Student: The target is bacterial orotidine-5'-phosphate decarboxylase: MKTIIALDFDTLEQSREFVSKLSAKNLENYAKEHNLKLIMPYLKVGMWQYYTAGNDFLKELKDLGFNIFLDLKLIDIPNTIYNATKTLLKNDIDILSLHSFAGEQALKAAVNAKNELGSKCELFGISVLTSFEEEEFKNDLGFNGSINDCVKQRCLISKKAGLDGIVSSAYEAKFAKDLGLKALTPGIRFLGNDANDQARVATPKFAIENNIDYIVAGRMITKSSNPIRAYFQCIKGEKNE

The starting minibinder is: MSDEEFKKELRERYRELHLLAFQAIQEAKKNGPDSESTRRAVRAVIRWYNKIARFAFRYERFQEERERRGGGS

Predicted structure:
């Protein structure tokens, strides 16, 4: 299982300051001290960072040795998705997200662009986002089926289009994995001290037990007193103790 | 709403998203990536993006319903 760290800071400068704490040297020193293998994290670059800092920020992060999840959740007509994907994949990025609501033909267009470039970048379809969006989904769209049914439909469309994986909750990833799709799960957190948190929280350990390929971790790493320790605990599925 | 009306509306919403994204990029160049005006511009992009994603899903539900009825007649 690989860990993606969400750079959910208010400013680009705060993101850079945090990233400097995770330097390859600092990660290597921690790994040696604890008899662990050096594993460079993935960093999630979202719409905020990309629209404001562009491709130069991607290059900056790659030059520092990080892997990149470019989480733009592309949605458009097929020809536009083809051109956008082809342009974006000229950058050295490792994962690119597309919104499965764009439909099968748009997702196929992204796959075609990737294959024409010979890119190793993995293409992930956004299924249905987390529990907050689940409530909006029901209220705004009048959808009477389960979120799980919607996730299954999005997995089938994404598989048929030729995507490498799906973005879904840890609880809904099994169907994607059974189809041979990789699973990428946001919203992973350490358990709090409150016993009620356990009913709704997917942990790094739970993600490992469910064969999740990628997890996205935000504040559990970025607001930790020891971000490097928190990062390696995520990889190993350990508690924050 | 007919299939062509849905497609036209969806394409118009995508064009509006492109305009907002372009404005956010220009704002970042003019006033810097961390300025309040740039942050407002990016928030506008994200708000419209979420509305378009919901509309795109309604179009897929419309297409699914049409196929079911068309297959029955």
């Amino acid at each position: 299982m690989k860990t993606i760290i969400a750079l959910d800071f208010d400013t680009l400068e705060q993101s850079r300051e945090f990233v400097s704490k995770l330097s390859a040297k600092n990660l290597e020193n921690y790994a040696k001290e604890h008899n662990l293998k050096l594993i460079m994290p993935y960093l999630k670059v979202g719409m905020w960072q990309y629209y404001t800092a562009g491709n130069d920020f991607l290059k900056e992060l790659k030059d520092l040795g990080f892997n990149i999840f470019l989480d733009l959740k592309l949605i458009d007509i097929p020809n536009t998705i083809y051109n956008a994907t082809k342009t974006l994949l000229k950058n050295d990025i490792d994962i690119l997200s597309l919104h499965s609501f764009a439909g099968e033909q748009a997702l196929k267009a992204a796959v075609n662009a990737k294959n024409e470039l010979g890119s190793k970048c993995e293409l992930f379809g956004i299924s249905v986002l987390t529990s907050f969006e689940e409530e909006e989904f029901k209220n705004d769209l009048g959808f009477n089926g389960s979120i799980n049914d919607c996730v299954k439909q999005r997995c089938l469309i994404s598989k048929k289009a030729g995507l490498d994986g799906i973005v879904s909750s840890a609880y809904e990833a099994k169907f994607a994995k059974d189809l041979g799709l990789k699973a990428l799960t946001p919203g992973i957190r350490f358990l709090g001290n409150d016993a009620n948190d356990q009913a709704r929280v997917a942990t790094p350990k739970f993600a490992i037990e469910n064969n999740i390929d990628y997890i996205v971790a935000g504040r559990m790493i970025t607001k930790s007193s020891n971000p490097i320790r928190a990062y390696f605990q995520c990889i190993k599925g350990e508690k924050n103790e | 709403m007919s299939d062509e009306e849905f497609k036209k509306e969806l394409r118009e919403r995508y064009r509006e998203l492109h305009l907002l994204a372009f404005q956010a990029i220009q704002e970042a160049k003019k006033n810097g990536p961390d300025s309040e005006s740039t942050r407002r511009a990016v928030r506008a992009v994200i708000r419209w993006y979420n509305k378009i994603a919901r509309f795109a899903f309604r179009y897929e539900r419309f297409q699914e319903e049409r196929e079911r009825r068309g297959g029955g007649s």

Tutor: All the structures and binding outcomes here are computer predictions rather than measurements.

Student: What does the binder substitution A56F do? A56, in helix 2, grazes target I75 and F101.

Tutor: It is predicted to destabilize the complex. The mutant has no reliable pose, but a phenyl ring may need more room than this spot offers.

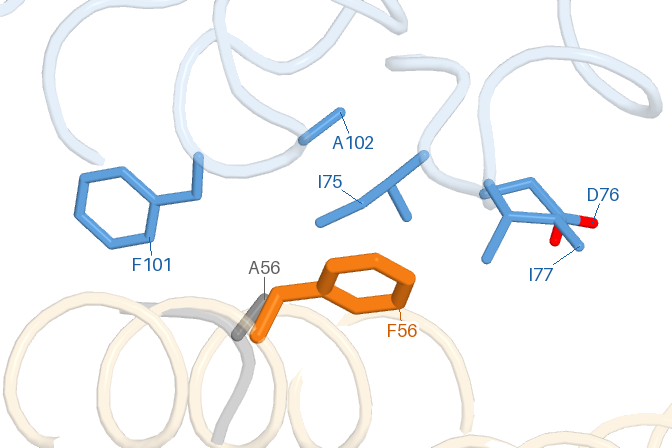
A56F near target I75 and F101, with the old side chain gray, the new one orange and target residues blue. Throughout, dashed lines are the polar contacts of just the one model drawn; the discussion ignores those that don't recur across predictions.

Student: And A21L in helix 1? The alanine just brushes target Y51.

Tutor: The prediction is a large destabilization, with no dependable placement of the binder. Leucine may reach too far for the gap beside Y51.

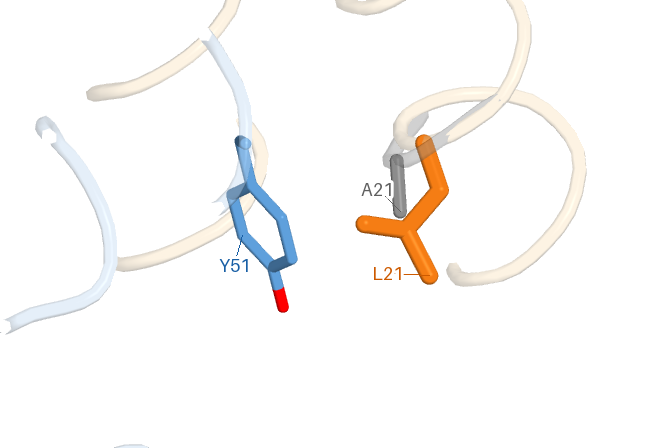
A21L beside target Y51, overlaid on the earlier pose.

Student: D34, in the loop between the helices, lies against target T11 and hydrogen-bonds to the backbone of L12. What about D34I?

Tutor: That is predicted to destabilize the complex greatly. The binding geometry becomes uncertain, plausibly because isoleucine's side chain cannot form a hydrogen bond.

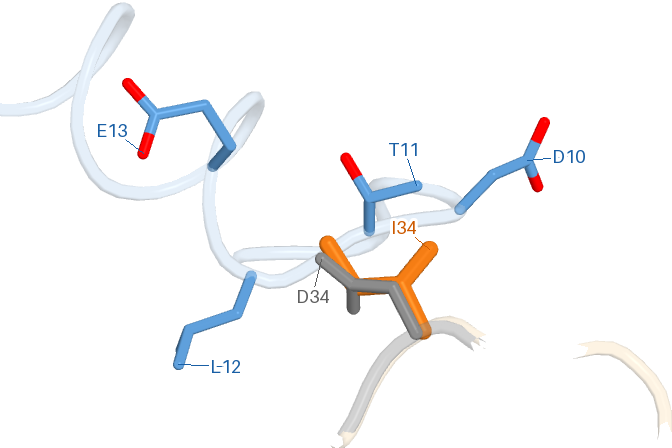
D34I near target D10, T11 and L12, overlaid on the earlier pose.

Student: V42 in helix 2 rests on target W48. How does V42M fare?

Tutor: It is predicted to stabilize the complex and becomes the working design. Methionine keeps W48 and reaches target Y51 and T52, although binder I46 loses target M47. A longer, flexible nonpolar chain probably fits this aromatic patch more fully.

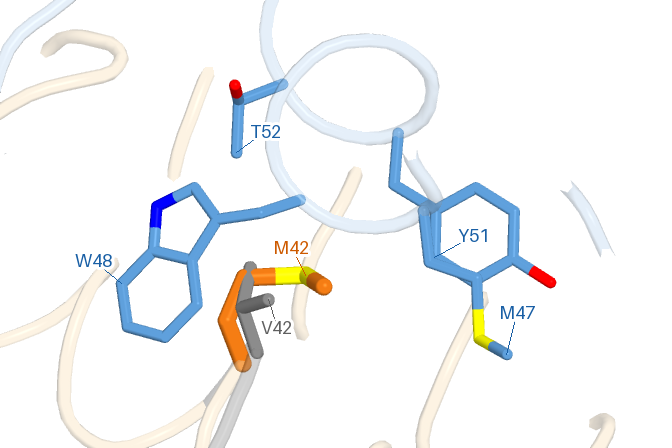
V42M with target M47, W48, Y51 and T52.

Student: What about I25S with M42Y? I25 in helix 1 touches target Y51, and M42 touches W48, Y51 and T52.

Tutor: Together they are predicted to destabilize the complex severely, leaving no trustworthy pose. Serine may give up nonpolar packing, or the rigid tyrosine may crowd the patch; this mutant cannot separate the two.

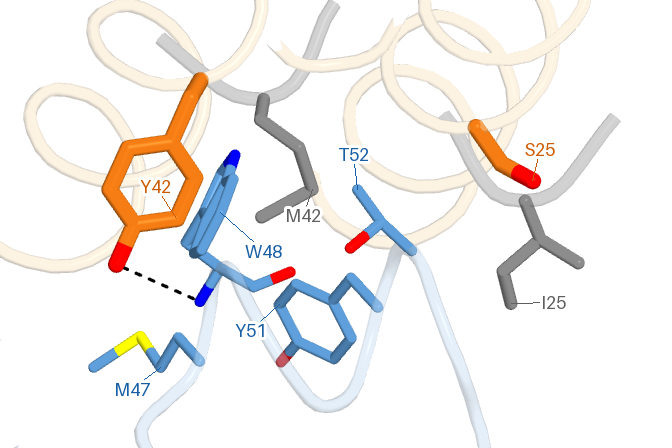
M42Y and I25S near target W48, Y51 and T52.

Student: A28 in helix 1 sits against target T52. What happens with A28P?

Tutor: A large predicted destabilization follows, and the binder finds no clear position. Proline lacks the backbone NH that helices rely on, so it may distort helix 1.

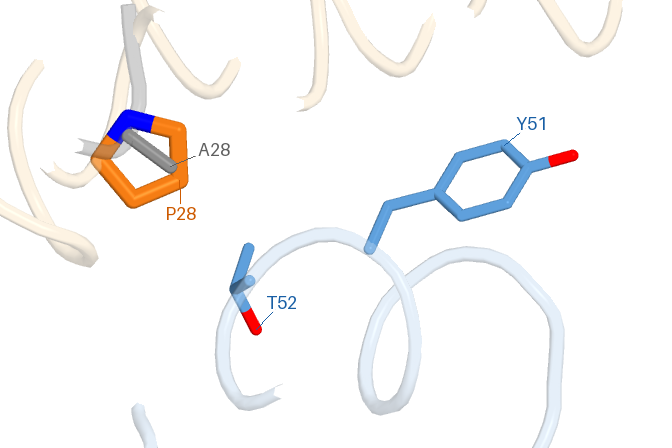
A28P near target Y51 and T52.

Student: Take Y49V with F57V, both in helix 2. Y49 contacts target M47, K73 and I75 and hydrogen-bonds to the K73 backbone. F57 contacts target F101, L141, F143 and C150.

Tutor: The pair is predicted to destabilize the complex sharply, with no reliable pose. Losing the tyrosine's reach and hydroxyl could explain it, but neither substitution is tested alone.

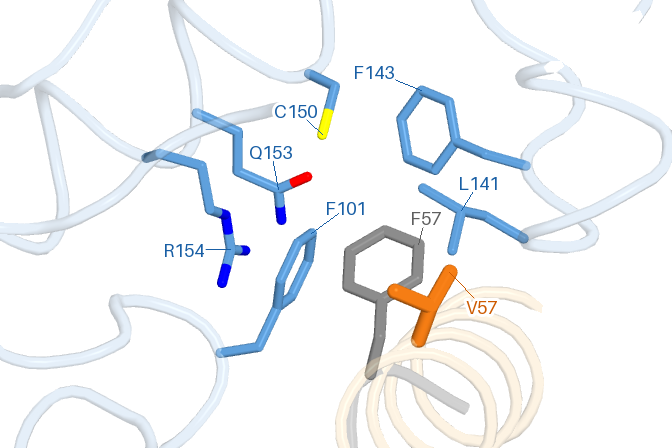
F57V near target F101, L141, F143 and C150.

Student: In the working design, A21 rests on target Y51. What does A21V do?

Tutor: This one is predicted to stabilize the complex, and it is carried forward. Valine stays on Y51, while binder M42 and I46 both gain target M47. It seems to fill a small gap that leucine would overfill.

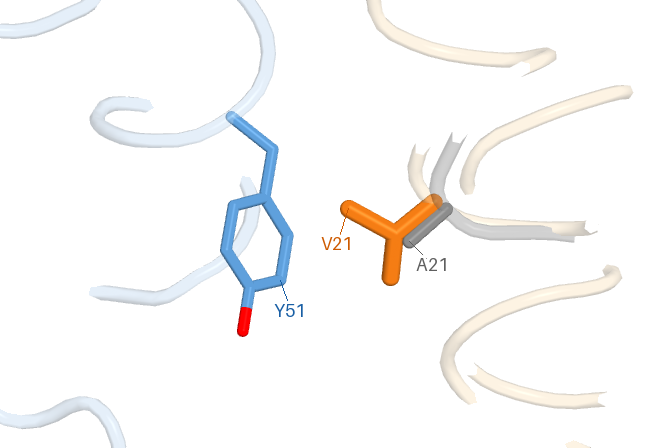
A21V beside target Y51.

Student: And D34M? The aspartate now touches target T11 and L12, keeping its hydrogen bond to the L12 backbone.

Tutor: The complex is predicted to be much less stable. Methionine touches target D10, T11 and W48, but the hydrogen bond is gone. Binder R39 also loses its bond to the target D10 backbone, and T38 and M42 leave target T52. With D34I, this suggests that the aspartate anchors the loop.

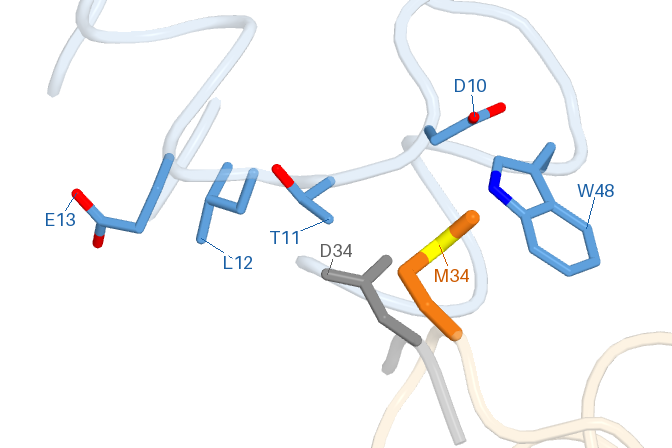
D34M with target D10, T11, L12 and W48.

Student: I46 in helix 2 lies against target M47. How about I46R?

Tutor: The predictions have it destabilizing the complex. Arginine leaves M47 and only skims target W48, which binder R43 no longer touches. Binder Y49 gains target H99, but a charged group probably suits this nonpolar patch poorly.

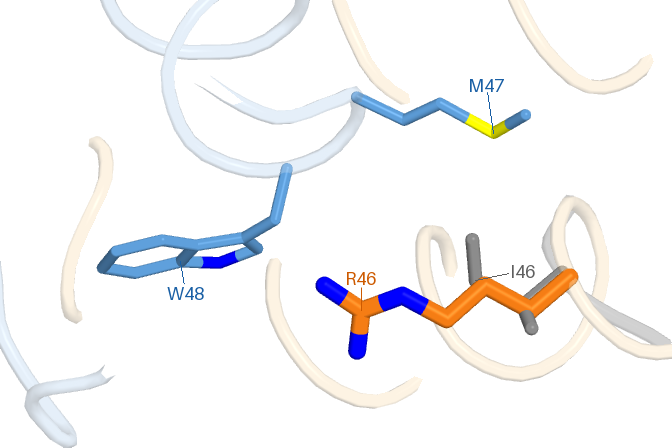
I46R near target M47 and W48.

Student: What about A56N with F57E? A56 touches target F101, and F57 touches F101, L141, F143 and C150.

Tutor: They are predicted to destabilize the complex greatly. N56 hydrogen-bonds to the F101 backbone, while E57 keeps F101, gains target F137 and loses the other three. Burying a charge among nonpolar residues may outweigh the new bond, though either substitution could be responsible.

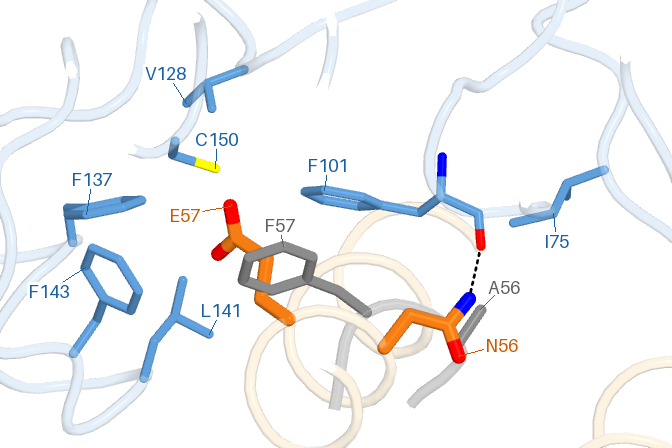
F57E and A56N near target F101, F137, L141 and F143.

Student: R13 in helix 1 has no lasting contact with the target. What does R13Y do?

Tutor: Predicted stability is about the same, so the working design keeps arginine. Tyrosine makes no steady contact either, which probably explains it. Binder I52 picks up target I75, to no evident benefit.

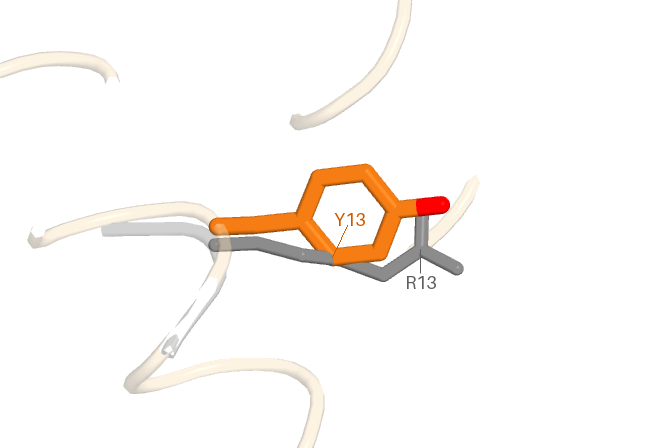
R13Y, with no target residue close enough to draw.

Student: And F57A, at the position touching target F101, L141, F143 and C150?

Tutor: It is predicted to stabilize the complex and joins the working design. Alanine retains only F101 and L141, while binder E60 gains F101 and I52 gains target I75. A smaller side chain may let helix 2 settle more comfortably. The ring is evidently dispensable, which points toward Y49V in the earlier valine pair without proving it.

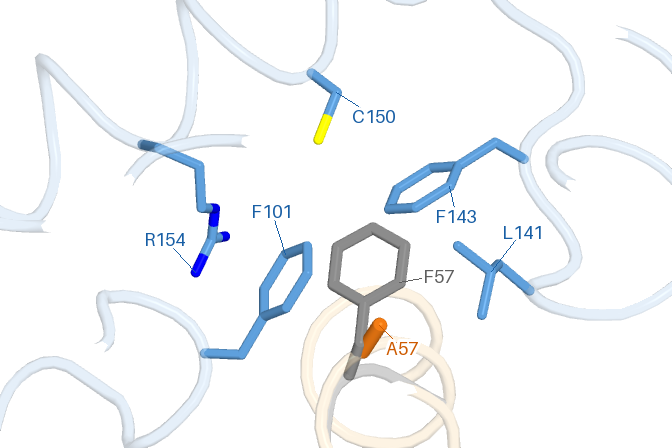
F57A with target F101, L141, F143 and C150.

Student: What about A53V with R61A, both in helix 2? A53 lightly touches target I75, H99 and F101, and R61 lies against target F143.

Tutor: The pair is predicted to stabilize the complex, so both are kept. V53 packs against H99, and A61 against target G142 and F143. Binder E64 also reaches F143, and E65 hydrogen-bonds to target N144. Valine may fill a gap while alanine lets that target loop approach, but their contributions cannot be separated.

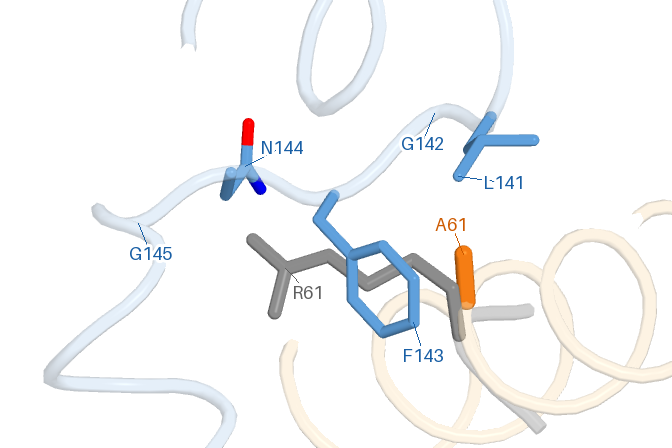
R61A near target G142, F143 and N144.

Student: Binder I52 in helix 2 touches target I75. How does I52V fare?

Tutor: It leaves predicted stability essentially unchanged, and isoleucine stays. Valine only grazes I75; binder I25 gains target Y51, and E64 loses target F143. The extra carbon seems to matter little.

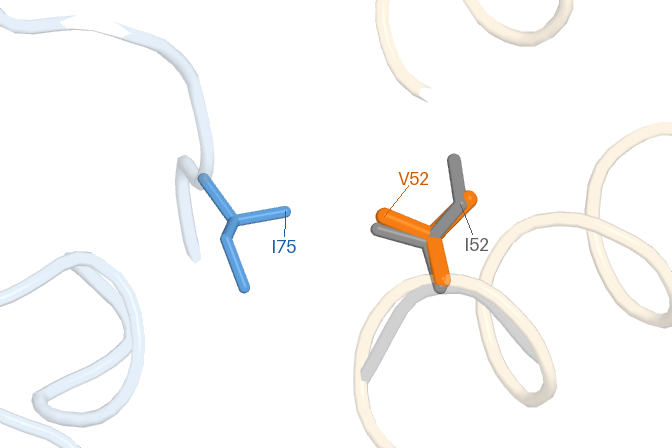
I52V beside target I75.

Student: And Q63K? Q63, in helix 2, makes no steady contact with the target.

Tutor: It is predicted neither to stabilize nor to destabilize the complex appreciably, and is not kept. Lysine also finds no lasting partner, so the charge probably goes unnoticed by the target.

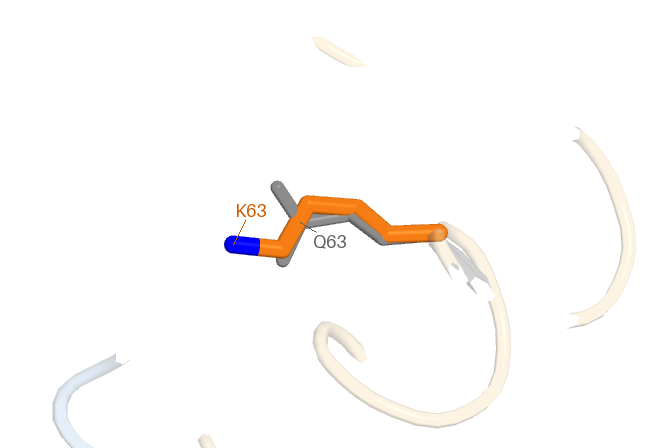
Q63K, with no target residue near enough to show.

Student: Which design is best overall?

Tutor: The one carrying A21V, V42M, A53V, F57A and R61A. It is predicted to form a far more stable complex than the start, with a confidently modelled interface.

Its sequence is: MSDEEFKKELRERYRELHLLVFQAIQEAKKNGPDSESTRRAMRAVIRWYNKIVRFAARYEAFQEERERRGGGS

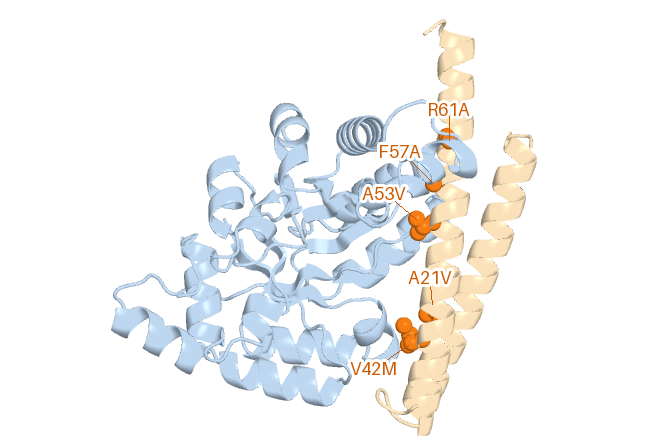
The final complex, with the target pale blue, the binder pale orange and the substituted side chains as orange spheres.

Student: What does this target want from a binder?

Tutor: The predictions favor fitted nonpolar side chains against target M47, W48, Y51 and T52: valine at binder position 21, methionine at 42 and isoleucine at 46. They favor aspartate at 34 for its bond to the target L12 backbone, and probably tyrosine at 49 for its packing and its bond to the K73 backbone.

Along target H99, F101 and L141 to F143, they favor compact residues: alanine at 56 and 57, and valine at 53 paired with alanine at 61. The final model also has binder H18 hydrogen-bonding to target D76, R54 forming a salt bridge with target E136, and E60 and E64 doing so with target R154, though no mutant tests these.

The predictions argue against bulk at 21 or 56, proline at 28, nonpolar replacements at 34, and positive charge at 46. Negative charge at 57 is suspect too, although it appears only in a double mutant.